# Nanobody design against a Bacillaceae DUF3006 domain-containing protein

Target, DUF3006 domain-containing protein: MMKHEGVLDRIVDGKFATLLVEEIGEEYTLDVSELPDGSKEGMWFFITLSGDKIVSLEMNNKKTTDVENRVEEQLTRMRAKSKGSRFKRK

Starting nanobody, numbered sequentially along its chain: QVQLVESGGGLVQAGGSLKVSCAASGRTSSIHVTAWFRQAPGKEREFVSGIDHRGGTKYADSVKGRFTISRDNTKNTVSLQMDSLKPEDTAVYYCAAALQWSRRYQEVDFFDYWGQGTQVTVSS

All structures and binding effects here are computational predictions, with no experimental measurements behind them.

## CDR3 near the target's D52 and K53

E107→T, in CDR3, gave higher predicted affinity than the starting design. The glutamate had grazed the target's D52, while the threonine made no lasting target contact. Removing a negative charge near an aspartate may have relieved repulsion. This mutant became the incumbent.

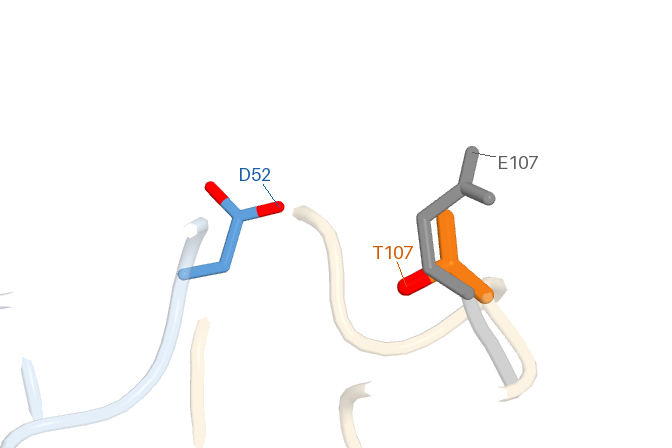
E107→T near target D52, with the old side chain gray, the new one orange and target residues blue. These views use one predicted model apiece and draw its polar contacts as dashes; a bond that most other predictions lack is treated as absent in the text.

F111→D, also in CDR3, scored far below the incumbent and was dropped. The phenylalanine had only brushed the target's K53, yet with aspartate no reliable binding pose emerged. So little contact does not explain the loss; the hydrophobic ring may have supported the loop's shape.

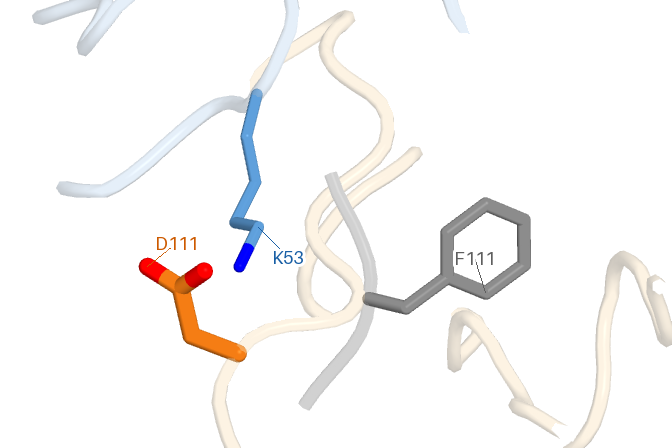
F111→D, laid onto the earlier design's pose, with target K53.

## CDR1 against the target's strands

The predicted effect of H32→L in CDR1 was positive, and the replacement was kept. Histidine had rested against the target's F16, T29, L30 and D31, hydrogen-bonding to the D31 backbone. Leucine gave up D31 but held the rest, a largely nonpolar patch that plausibly suited it better. The binder's S30 picked up packing and a hydrogen bond with D31, while its F110 lost a backbone hydrogen bond to the target's K53.

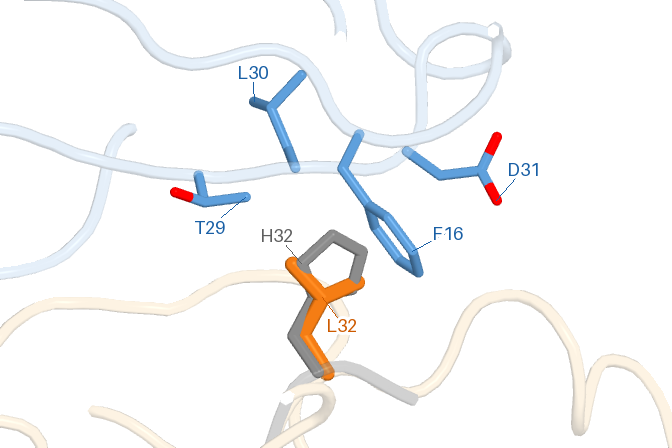
H32→L with target F16, T29, L30 and D31.

L32→G lowered predicted affinity, so leucine stayed. Without a side chain, the position lost the target's T29 and L30 and scarcely reached F16, suggesting that this patch needed filling. The binder's R104 also lost its salt bridge to the target's D52.

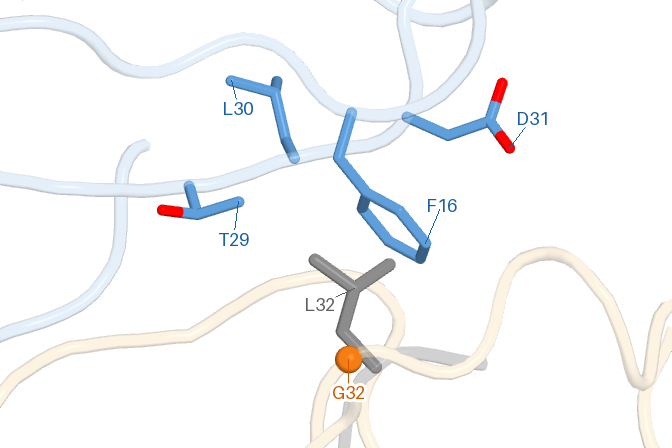
L32→G with target F16, T29, L30 and D31.

## The acidic patches and neighboring strands

With R104→I in CDR3, predicted affinity was much lower, and the incumbent stood. Arginine had formed salt bridges with the target's E26 and D52; isoleucine merely lay against D52, leaving those acids without this positive partner. A backbone hydrogen bond from the binder's D109 to the target's K53 also disappeared.

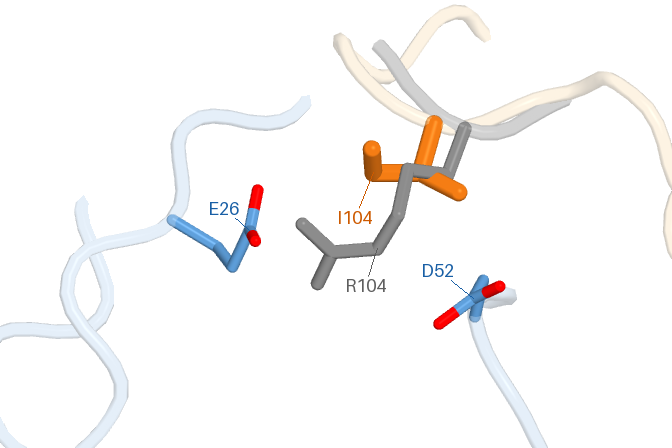
R104→I with target E26 and D52.

Q100→M in CDR3 scored level with the incumbent and was not adopted. Glutamine had contacted the target's L30 and I54 and hydrogen-bonded to the I54 backbone. Methionine settled against K53 and I54, and its nonpolar packing perhaps offset the missing bond.

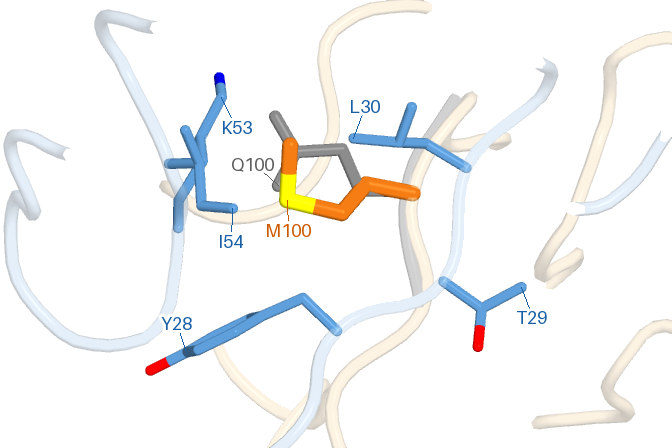
Q100→M with target Y28, T29, L30, K53 and I54.

S29→T + L99→D, in CDR1 and CDR3, had a negative predicted effect and was discarded. Position 29 kept its backbone hydrogen bond to the target's K15. Leucine 99 had lightly touched the target's T29, L30 and D31, whereas aspartate brought a like charge close to E34. Repulsion was a plausible cause, though neither replacement was tried alone. The binder also lost S30's contacts with D31 and R104's salt bridge to D52.

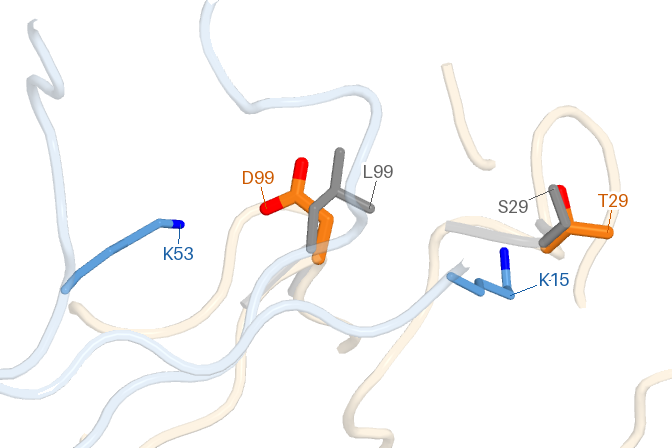
S29→T + L99→D with target K15 and K53.

The mutant S30→R + R103→F, again in CDR1 and CDR3, scored far below the incumbent, which remained. Serine had packed and hydrogen-bonded with the target's D31, and arginine 103 had paired with its E26. The mutant's pose was too uncertain to assign contacts. Either crowding at position 30 or the missing charge at 103 could have been responsible.

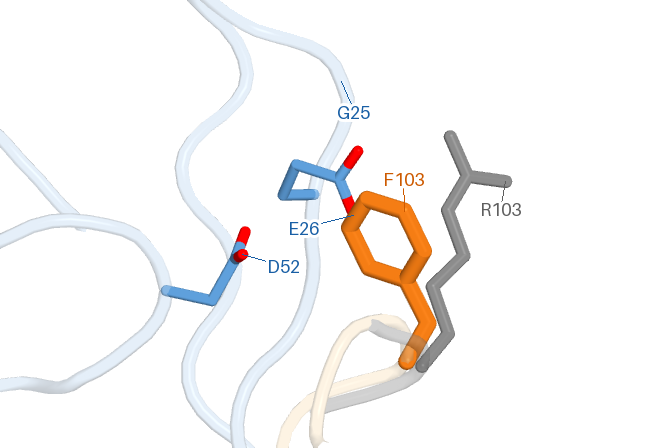
R103→F, laid onto the earlier design's pose, with target G25, E26 and D52.

Predicted affinity was higher for H53→Y + L99→R, in CDR2 and CDR3, making this mutant the incumbent. Tyrosine lay against the target's F16 and T29, as histidine had. Arginine exchanged leucine's faint contacts for a salt bridge with E34 in the target's helix, and the binder's R27 lost its own bridge to that residue. The S30–D31 and D109–K53 hydrogen bonds between binder and target were lost too. Charge pairing at 99 fitted the earlier aspartate result, but the gain could not be assigned to either replacement.

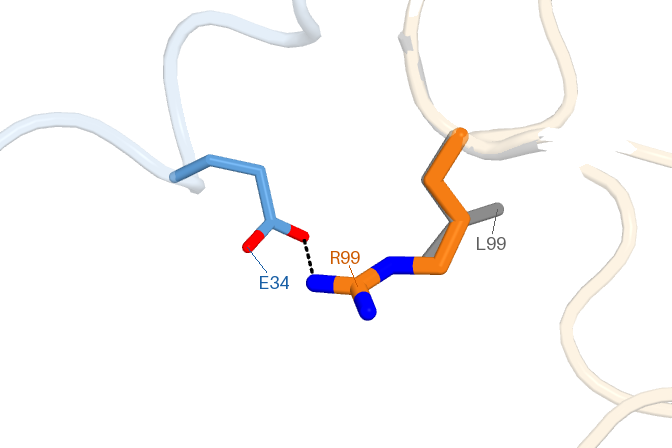
L99→R with target E34.

## The aromatic residues of CDR3

F110→L had a large negative predicted effect and was rejected. Leucine contacted the target's D52 and K53 just as phenylalanine had. The binder even gained hydrogen bonds, from R103 to the backbones of the target's G25 and E27, and from the T107 backbone to D52. These contacts did not account for the result; the ring's size or flat shape may have mattered.

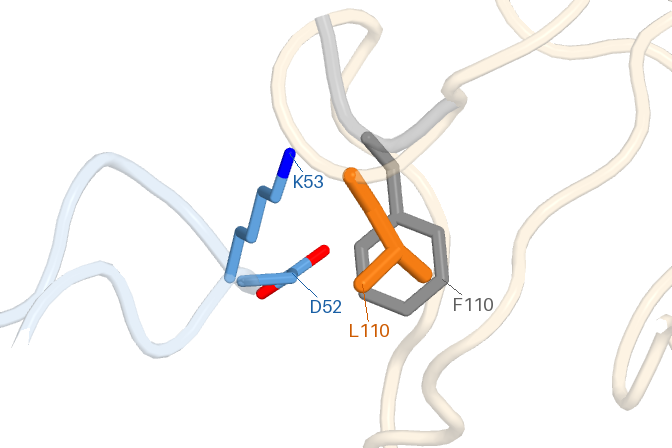
F110→L with target D52 and K53.

For F111→Q, predicted affinity was far lower, and phenylalanine was retained. Its glancing contact with the target's K53 gave way to a complex that could not be placed with confidence. Since glutamine is neutral, the earlier aspartate result probably reflected lost hydrophobic character more than added charge.

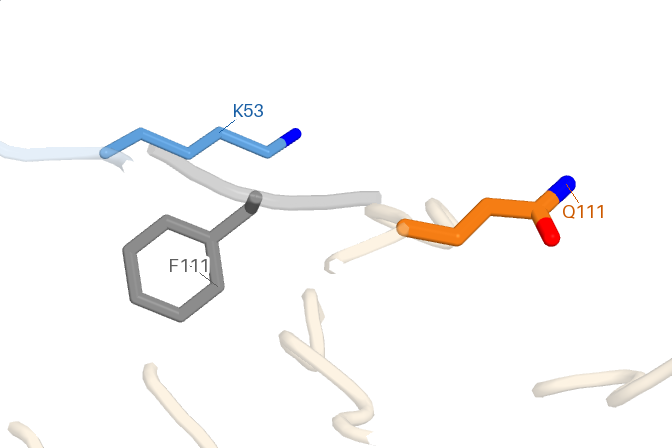
F111→Q, laid onto the earlier design's pose, with target K53.

W101→Y left predicted affinity essentially unchanged and was not carried forward. Tryptophan had covered the target's E27 and T29, with a backbone-to-backbone hydrogen bond to T29. Tyrosine lost E27 but preserved both T29 interactions, so the smaller ring appeared sufficient.

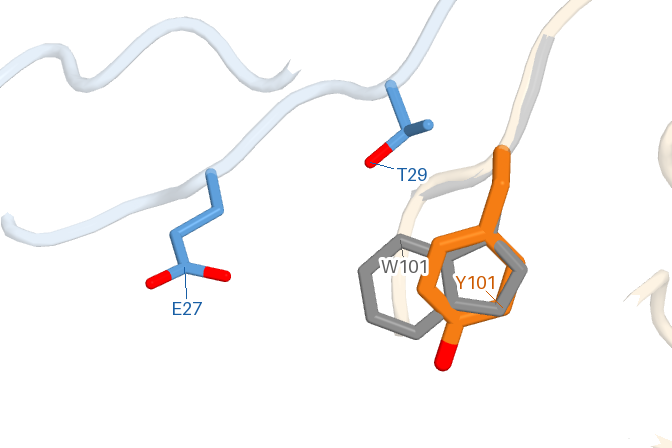
W101→Y with target E27 and T29.

The predicted effect of W101→Y + F111→M was neutral, leaving the incumbent in place. Tyrosine behaved as it had alone, and methionine skimmed the target's K53 much like phenylalanine. Because W101→Y was itself neutral, position 111 seemed to accept a bulky nonpolar side chain without a ring.

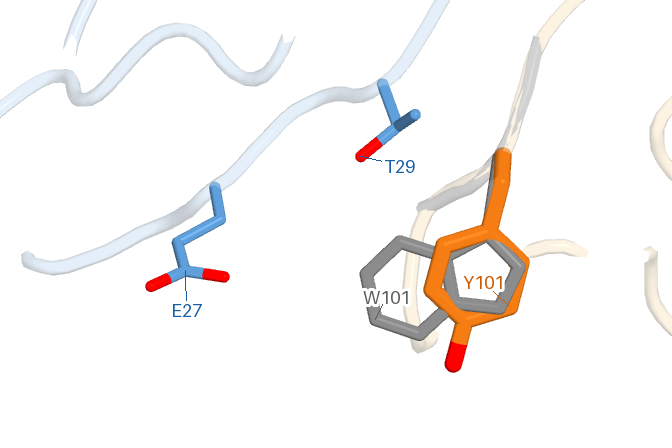
W101→Y, from the paired mutant, with target E27 and T29.

## Hydrophobic and charged contacts across the loops

Y53→M + R99→H, in CDR2 and CDR3, scored well below the incumbent, a large drop, and was set aside. Methionine kept tyrosine's contacts with the target's F16 and T29. Histidine, shorter than arginine and mostly uncharged, lost the E34 salt bridge and only grazed T29, L30, D31 and E34. That bridge was the more visible loss, but removing the ring at 53 may also have contributed.

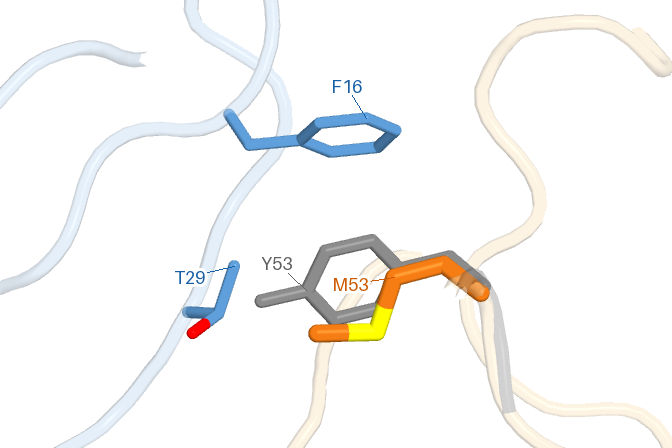
Y53→M with target F16 and T29.

S30→T + D112→N, in CDR1 and CDR3, made no appreciable difference to predicted affinity and was not kept. Threonine sat more fully against the target's D31 than serine had, while asparagine reduced a salt bridge with the target's K53 to a light touch. The binder's R99 gained packing on E34, and its D109 regained the backbone hydrogen bond to K53. Gains and losses may have cancelled.

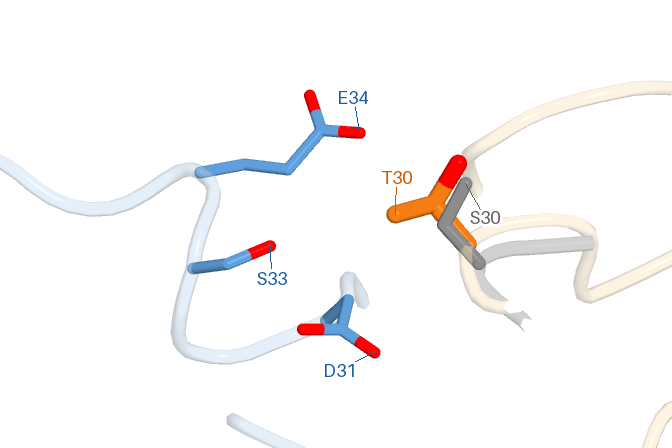
S30→T with target D31, S33 and E34.

L32→G + R103→H, in CDR1 and CDR3, brought much lower predicted affinity, and neither replacement was retained. Glycine again left the target's F16, T29 and L30 largely uncovered. Histidine traded arginine's salt bridge with the target's E26 for a hydrogen bond, plus packing on E27. The binder's S29 also lost its backbone bond to K15. The drop exceeded that of L32→G alone, hinting at a cost from histidine, although the incumbent had changed in between.

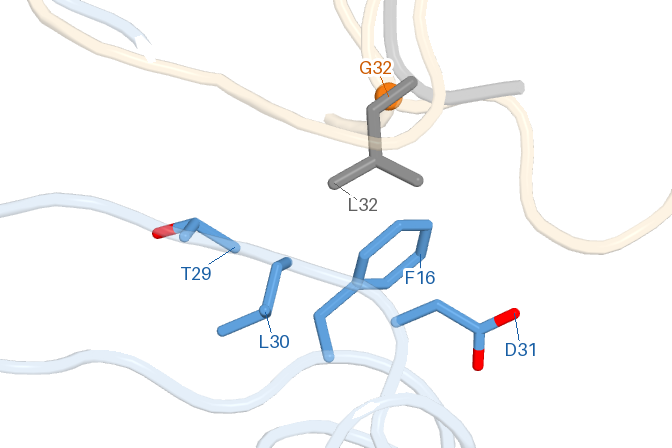
L32→G with target F16, T29, L30 and D31.

R104→K in CDR3 scored on a par with the incumbent, so arginine stayed. In this incumbent, arginine bridged only to the target's E26; lysine preserved that bridge and also rested against D52. Set beside the isoleucine result, this pointed to positive charge as the important feature.

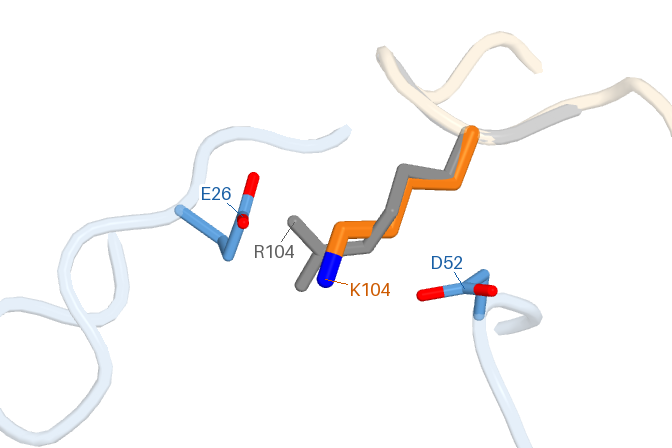
R104→K with target E26 and D52.

## What the target wants from a binder

The best design carried H32→L + H53→Y + L99→R + E107→T. It scored far above the start, and its interface was predicted with confidence.

Final nanobody: QVQLVESGGGLVQAGGSLKVSCAASGRTSSILVTAWFRQAPGKEREFVSGIDYRGGTKYADSVKGRFTISRDNTKNTVSLQMDSLKPEDTAVYYCAAARQWSRRYQTVDFFDYWGQGTQVTVSS

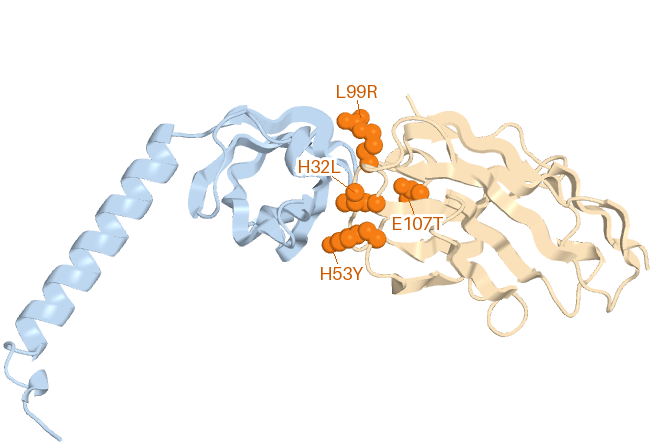
The final complex, with the target pale blue, the binder pale orange and side chains that differ from the start as orange spheres.

The predictions favored nonpolar cover for the target's patch around F16, T29 and L30, supplied by the binder's L32 and Y53. They also favored positive charges facing the target's acids: R99 toward E34, and R103 and R104 toward E26, with lysine equally acceptable at 104. The evidence at 53, 99 and 103 came only from paired replacements.

Along the target's strands, the binder's position 101 held a backbone bond to T29 with either tryptophan or tyrosine, and position 100 took glutamine or methionine against I54. Near the target's D52 and K53, the predictions preferred phenylalanine at 110, phenylalanine or methionine at 111, and neutral threonine over glutamate at 107. The salt bridge from the binder's D112 to K53 looked dispensable, at least alongside T30.

The predictions argued against glycine at 32, leucine at 110, polar side chains at 111 and loss of the charge at 104. More tentatively, they disfavored an acid at 99 and removal of the arginines at 99 or 103.